# Side-chain replacements in a nanobody against a rhodanese-like protein

The target was a rhodanese-like domain-containing protein from Pseudomonadota.

Target sequence: MSKSSAERVAAAKAEIESVDVETAKGLIGNNRYVFVDVRDSAELEAGKIPGSVHSHRGGLEFALDAASDFRNPELTGGRTLVMVCGSGGRAALATKLAIEFGHPAVCLEGGMKAWIGADGPLSGA

Starting nanobody, numbered sequentially along the chain: QVQLQESGGGLVQAGGSLRLSCAVSGITSSIKVMYWYRQAPGKQRELVAIILIGGKTNYADSAKGRFTISRDNTKNTVYLQMDNLKPEDTAVYYCNALKNLVEYWGQGTQVTVSS

Structure prediction before any mutation:
Amino acid sequence: MSKSSAERVAAAKAEIESVDVETAKGLIGNNRYVFVDVRDSAELEAGKIPGSVHSHRGGLEFALDAASDFRNPELTGGRTLVMVCGSGGRAALATKLAIEFGHPAVCLEGGMKAWIGADGPLSGA
Amino acid sequence: QVQLQESGGGLVQAGGSLRLSCAVSGITSSIKVMYWYRQAPGKQRELVAIILIGGKTNYADSAKGRFTISRDNTKNTVYLQMDNLKPEDTAVYYCNALKNLVEYWGQGTQVTVSS
Repeated sequence: MSKSSAERVAAAKAEIESVDVETAKGLIGNNRYVFVDVRDSAELEAGKIPGSVHSHRGGLEFALDAASDFRNPELTGGRTLVMVCGSGGRAALATKLAIEFGHPAVCLEGGMKAWIGADGPLSGA
Repeated sequence: QVQLQESGGGLVQAGGSLRLSCAVSGITSSIKVMYWYRQAPGKQRELVAIILIGGKTNYADSAKGRFTISRDNTKNTVYLQMDNLKPEDTAVYYCNALKNLVEYWGQGTQVTVSS
């Protein structure tokens, strides 16, 4: 029996930690953290968080695996991952995945929608 | 403040068993994910096992089938049951958690497996 996407997101959110936008703004430029944008490439054309690393959701399992030839060193170096998507659903799933690979990770509450709504800094518009 | 304290290490012969404990104090809410790591002399620290608040677990290949991670949320304690121990399991074992963007580590407990 399959769960709905909403049920899968809710289950992930129950097992992860999240960070609100105002707290996350304070993390920009702090080398202990990295924002990880899991949106599709086309979505980034409207802007992204300064300094964020793009790792679209479809390839993330390989990017997070330190033993894989396809790993992304920006994600596997021990920094805390701040997972970002449009509204938070994909990021919640990505956060749970990162935790299961042993990476410290949190989810940005409300994603880019909340970030933009709180006048969060943008780059690459 | 959040503190993690490991216990249960010691000297054991190969084939034996040990149960490690990690007690968490200084919190008012549950920690969502807890980890066990180990570090042998001259080697990098390595992940051993993961347990999420809902009970889901993952293990490193070296631990699968021999080690069992569990948690008792009423005591805020995480356990690592280690069976069929081998000399290569000799290491300092650390528990680890992330809470409110901060990583916490215990001081470690020594496990020594003699042949």

All structures and changes in binding described here were computational predictions, and none was confirmed by experiment.

## V33F, Y35D and K56T

The first variant combined V33F and Y35D in CDR1 with K56T in CDR2, and it ranked far lower than the starting design. Originally, binder V33 and Y35 rested against target I99 and G102, respectively, while binder K56 formed a salt bridge with target E100. The variant could not be placed reliably on the target, so added bulk, a new negative charge and the missing lysine all remained possible causes. The starting sequence stayed as the working design.

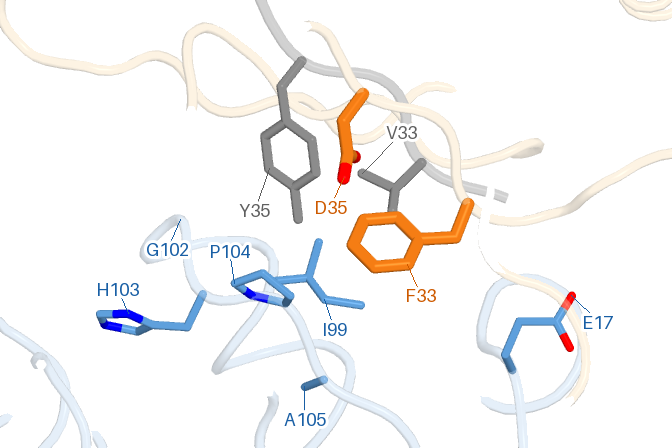
V33F and Y35D near target I99, G102 and P104, with old side chains in gray, new ones in orange and target residues in blue. In every panel, a dashed line is a polar contact in that particular model; only those that persist from model to model count as bonds in the text.

## K32V

On its own, K32V in CDR1 was predicted to be strongly deleterious. The lysine had hydrogen-bonded to the backbone of target A14 and I16 and lain against target E15 and I16. No dependable binding arrangement emerged for the variant, but a short, branched valine probably lacked both the reach and the side-chain donor for those bonds. The lysine was kept.

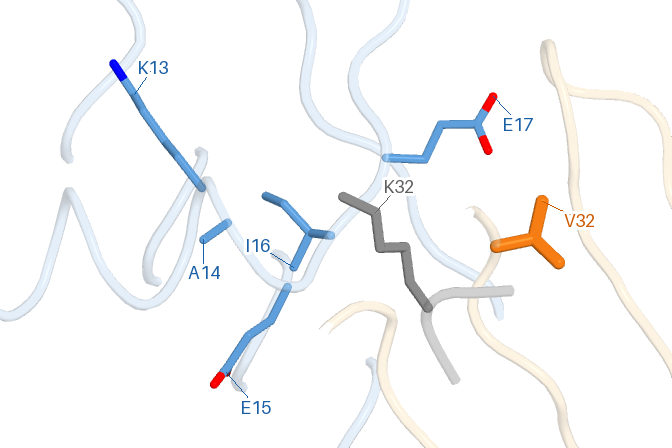
K32V beside the target stretch from K13 to E17.

## I50R and N58S

Pairing I50R with N58S in CDR2 gave a variant that ranked far lower, and it was discarded. Binder I50 had leaned on target E100, whose backbone was hydrogen-bonded to binder N58. An arginine near a glutamate can look attractive, but a salt bridge needs suitable geometry as well as opposite charges. The modelled complex was too uncertain to show which replacement did the damage.

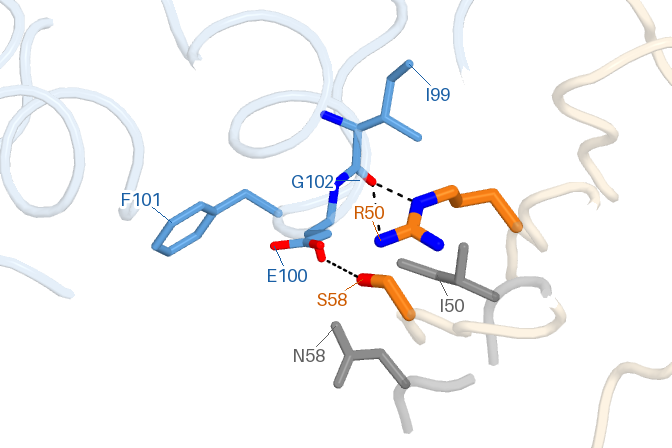
I50R and N58S with target I99, E100, F101 and G102.

## G54T

The single CDR2 replacement G54T ranked far higher. Glycine had only grazed target E15, whereas threonine sat against this helix residue and hydrogen-bonded to it. A small side chain with a hydroxyl suits an exposed glutamate, which probably explained the gain. Elsewhere, binder Y35 acquired a hydrogen bond to the backbone of target I99, and binder I53 eased away from target E15. This variant became the working design.

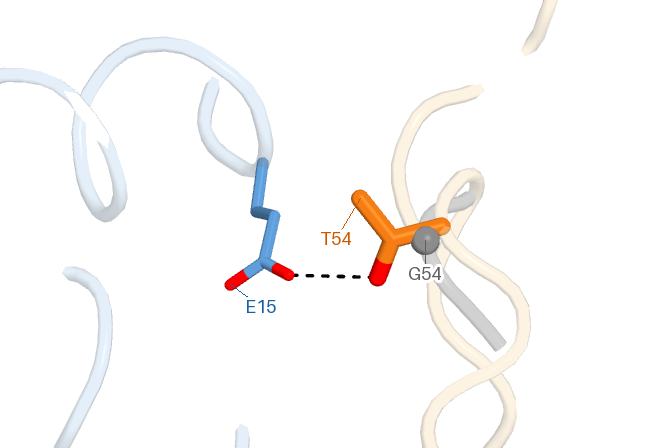
G54T next to target E15.

## Y35H, N58G and L101T

Together, Y35H in CDR1, N58G in CDR2 and L101T in CDR3 were predicted to be beneficial. The histidine gave up the tyrosine's contacts with target I99 and G102, and binder position 58 remained peripheral. Binder L101 had touched target V19, L27, Y33 and V106, while the smaller threonine met target V19 and T23.

The nanobody also shifted on the target. Binder K32 gained a hydrogen bond to the backbone of target K13, binder V33 moved from target I99 to I16, and binder Y37 and I50 lost their contacts with target G102 and E100, respectively. The benefit may have come from this repositioning, and no single replacement could be credited. All three were carried forward.

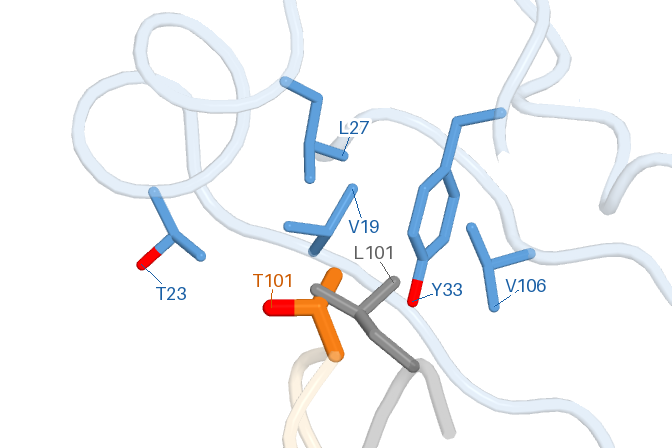
L101T among target V19, T23, L27, Y33 and V106.

## L52V and T101L

With L52V in CDR2 and the reversion T101L in CDR3, the design ranked higher. Valine preserved the old leucine's contacts with target E15 and I99. The restored binder L101 kept target V19 and T23 and extended to L27 and Y33, a largely nonpolar patch well suited to leucine. Binder K32 also gained a backbone hydrogen bond to target E17, and binder N100 a hydrogen bond to target T23. Better filling of the patch was a plausible cause, though it was not isolated. Both replacements entered the working design.

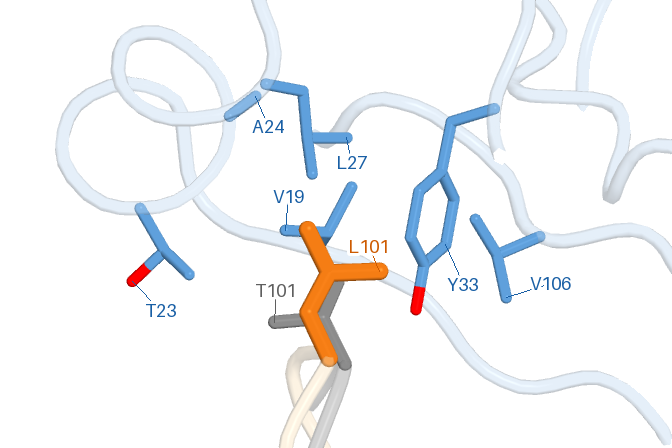
T101L with target V19, T23, L27 and Y33.

## N100L

N100L in CDR3 ranked far lower than the working design and was dropped. The asparagine had made hydrogen bonds to target D20, including its backbone, and to target T23. Leucine, similar in size but without a polar side chain, merely brushed target E17, and neighboring binder L101 lost contact with target Y33. This suggested that the asparagine's bonds helped hold the loop in place.

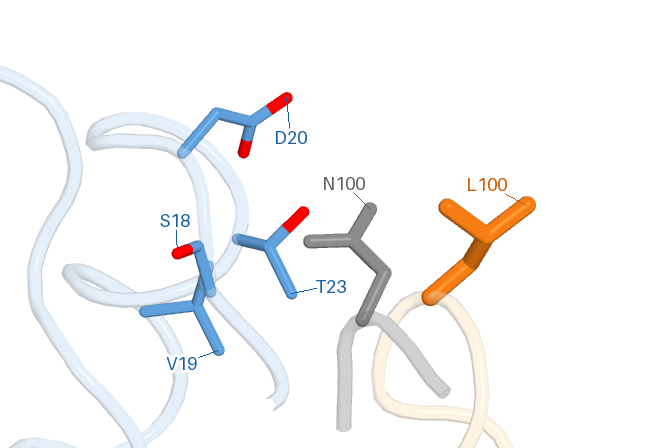
N100L near target S18, V19, D20 and T23.

## K56H

The CDR2 replacement K56H was predicted to be neutral. In the working design, the lysine formed a salt bridge with target E15 but also lay near the positive charge of target K96. Histidine hydrogen-bonded to target E15 instead, and binder I53 settled against that glutamate. Losing an attraction and relieving a repulsion may have roughly cancelled. The working design retained lysine.

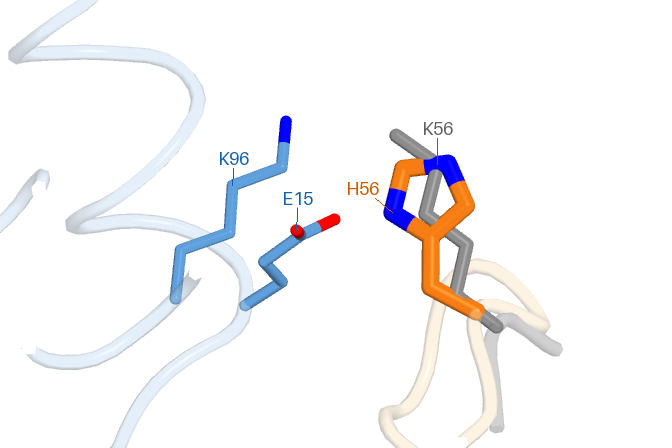
K56H with target E15 and K96.

## V33Y

A strongly deleterious effect was predicted for V33Y in CDR1. The valine had fitted against target I16 and E17, and the tyrosine variant yielded no trustworthy complex. As with the earlier variant containing V33F, an aromatic ring may have been too large for the available space, and here no other replacement could share the blame. Valine stayed.

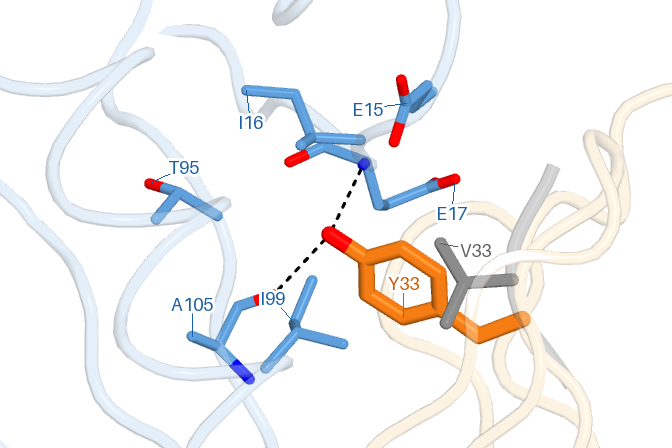
V33Y near target E15, I16, E17 and I99.

## N100W

The CDR3 variant N100W ranked far lower and was set aside. Where asparagine had bonded to target D20 and T23, tryptophan made no persistent contact with the target. As with leucine, a more hydrophobic side chain apparently could not substitute for a compact amide at this polar site.

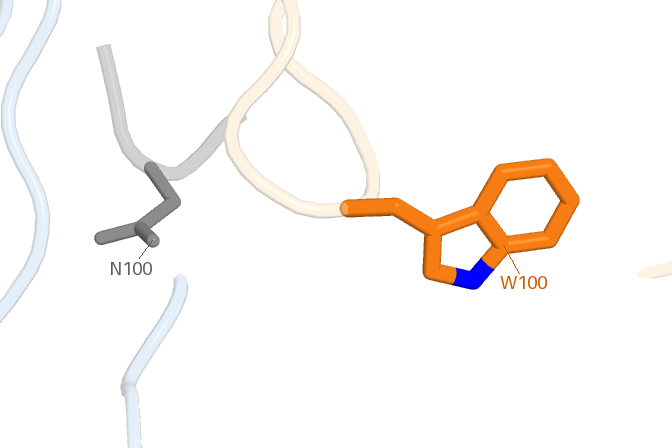
N100W, with the old binder laid onto the new pose and no target residue close enough to be drawn.

## S30R, K99A and N100R

Combining S30R in CDR1 with K99A and N100R in CDR3 was predicted to be strongly deleterious. Binder S30 had scarcely reached target E17, and arginine there found no lasting partner. K99A removed a salt bridge to the same glutamate. Binder R100 only skimmed the target from E17 to D20 and at T23, without the asparagine's hydrogen bonds. Either CDR3 loss could have mattered, and none of the replacements was kept.

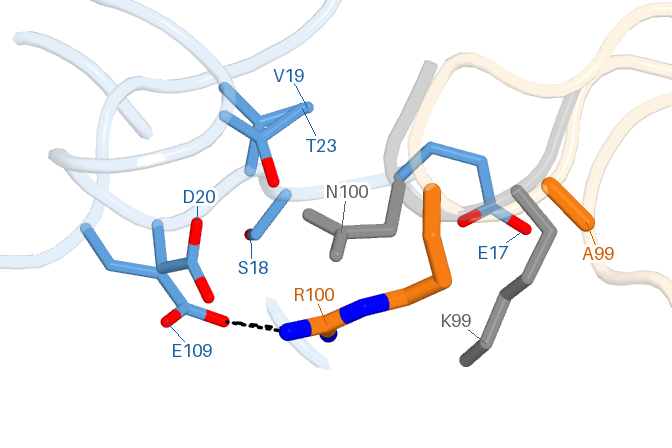
N100R and K99A with target E17, S18, V19, D20 and T23.

## L98F

L98F in CDR3 ranked about level with the working design. Both leucine and phenylalanine made only glancing contact around target E17, T80 and V106, while binder L101 exchanged target T23 for V106. The ring seemed to be tolerated without adding a useful fit, so leucine remained.

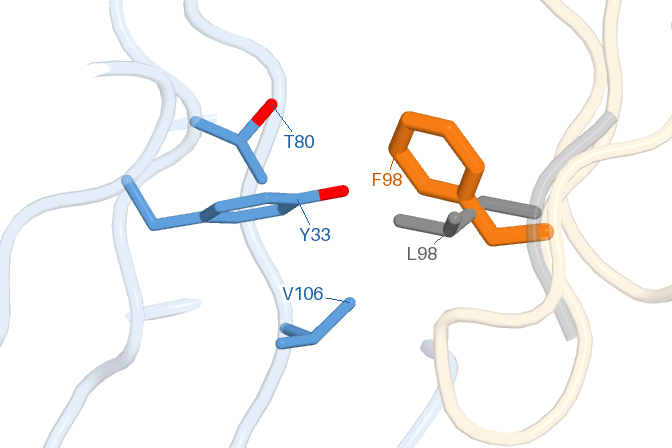
L98F near target Y33, T80 and V106.

## K56R and L101D

The variant carrying K56R in CDR2 and L101D in CDR3 ranked far lower and was not adopted. Arginine behaved much like lysine, keeping the salt bridge to target E15 and staying close to target K96. Aspartate gained a hydrogen bond to the backbone of target D20, but it lost target L27 and Y33 and brought its negative charge near that of target D20. Binder N100 also lost its hydrogen bonds to target D20 and T23. These changes made L101D the likelier cause, although it was not tested alone.

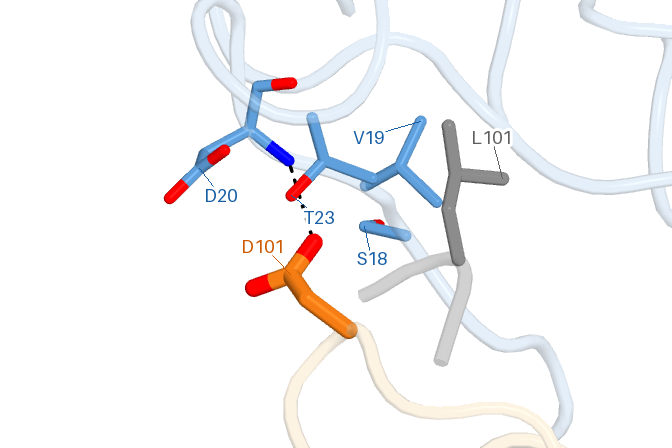
L101D with target S18, V19, D20 and T23, the old binder laid onto the new pose.

## S30D and K32R

In CDR1, S30D and K32R were jointly predicted to be neutral. Binder position 30 stayed at the fringe of target E17. Arginine hydrogen-bonded to the backbone of target A14 in place of K13 and I16, and it kept the backbone bond to target E17. Unlike valine, another long, positive side chain appeared able to do the lysine's job. The working design was unchanged.

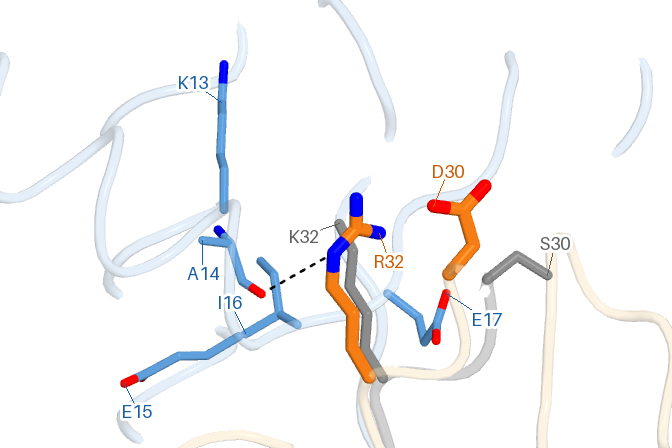
K32R and S30D along target K13 to E17.

## S30G, I53V and L98P

S30G in CDR1, I53V in CDR2 and L98P in CDR3 together ranked far lower and were discarded. None of these positions had more than marginal contact before or after, so their own contacts did not explain the result. However, binder K32 lost its backbone hydrogen bond to target E17, and binder V33 drew away from the same residue. A flexible glycine or a restrictive proline might have altered the loops.

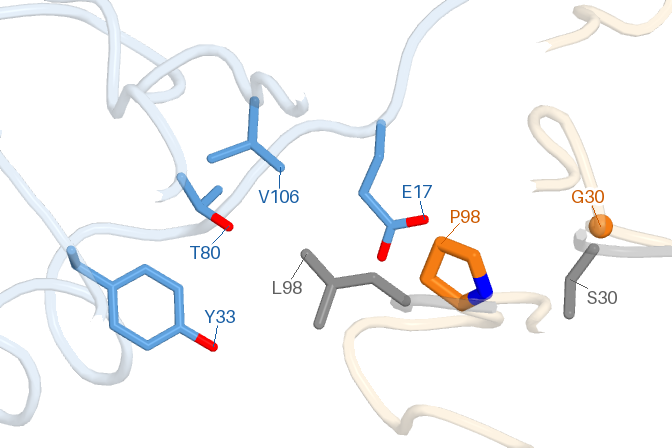
L98P and S30G with target E17, Y33, T80 and V106.

## I50A, Y59T and L98F

When I50A and Y59T in CDR2 were joined with L98F in CDR3, the predicted effect was strongly deleterious. Binder I50 had covered target I99, G102 and H103, but alanine hardly reached target I99, and binder V52 lost that contact too. Binder position 59 stayed peripheral, while binder F98 met target V106. Since L98F alone had been neutral, suspicion fell on the CDR2 replacements, especially the shortened isoleucine. None was retained.

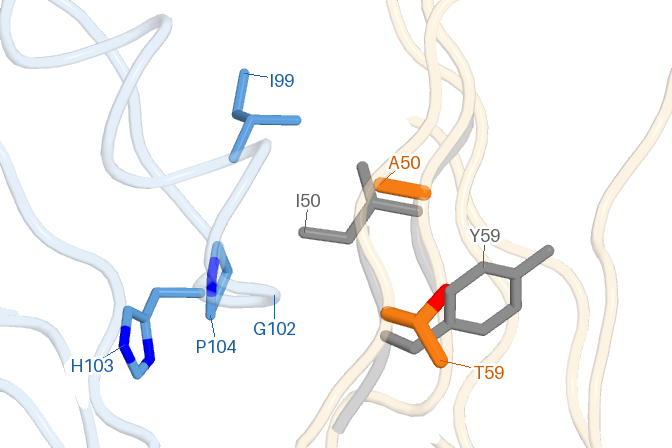
I50A and Y59T near target I99, G102, H103 and P104.

## I50V

The conservative CDR2 replacement I50V ranked lower. Valine still touched target I99 but no longer G102 or H103, and binder N100 lost its hydrogen bond to target T23. A new contact between binder framework residue L47 and target H103 evidently did not compensate. Isoleucine's extra carbon seemed useful for spanning this surface, and isoleucine was kept.

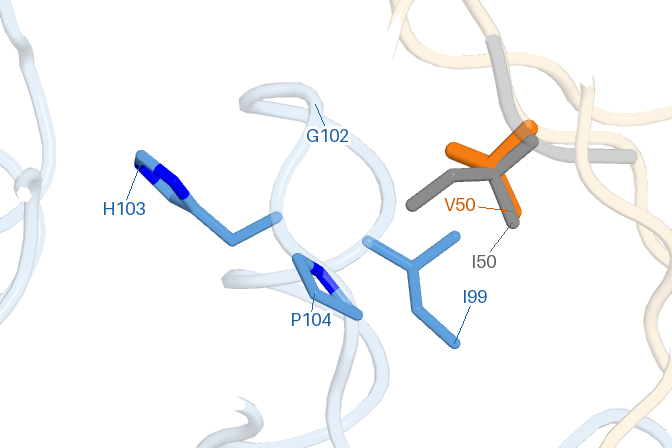
I50V beside target I99, G102, H103 and P104.

## The design carrying Y35H, L52V, G54T and N58G

The best design overall was the one reached with L52V and T101L. It differed from the start by Y35H, L52V, G54T and N58G, ranked far higher, and had a confidently predicted interface.

Final sequence: QVQLQESGGGLVQAGGSLRLSCAVSGITSSIKVMHWYRQAPGKQRELVAIIVITGKTGYADSAKGRFTISRDNTKNTVYLQMDNLKPEDTAVYYCNALKNLVEYWGQGTQVTVSS

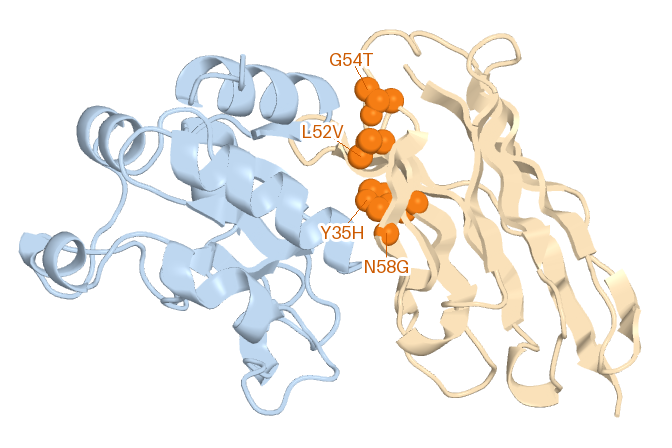
The whole final complex, with the target in pale blue, the binder in pale orange and side chains that differ from the start as orange spheres.

## What the predictions favored against this target

Along target K13 to E17, the predictions favored hydrogen-bond donors and complementary charge. Binder position 32 suited a long, positive side chain able to reach the target backbone, with a compact valine beside it at 33. Threonine at binder position 54, bonded to target E15, gave the only gain traceable to a single replacement. Lysine and histidine served about equally at binder position 56. Salt bridges from binder K99 to target E17 and from binder E103 to target R32 were also present, though neither was tested alone.

In CDR3, the preferred pairing was a small polar residue followed by a hydrophobic one: binder N100 bonding to target D20 and T23, and binder L101 covering target V19, T23, L27 and Y33. Around target I99, the favored side chains were aliphatic, with valine sufficient at binder position 52 and isoleucine preferred at 50.

On the binder, the predictions argued against a short nonpolar residue at 32, an aromatic ring at 33, a smaller side chain at 50 and the loss of asparagine at 100. Arginine at 50, proline at 98 and aspartate at 101 also looked unfavorable, although each appeared only alongside other replacements.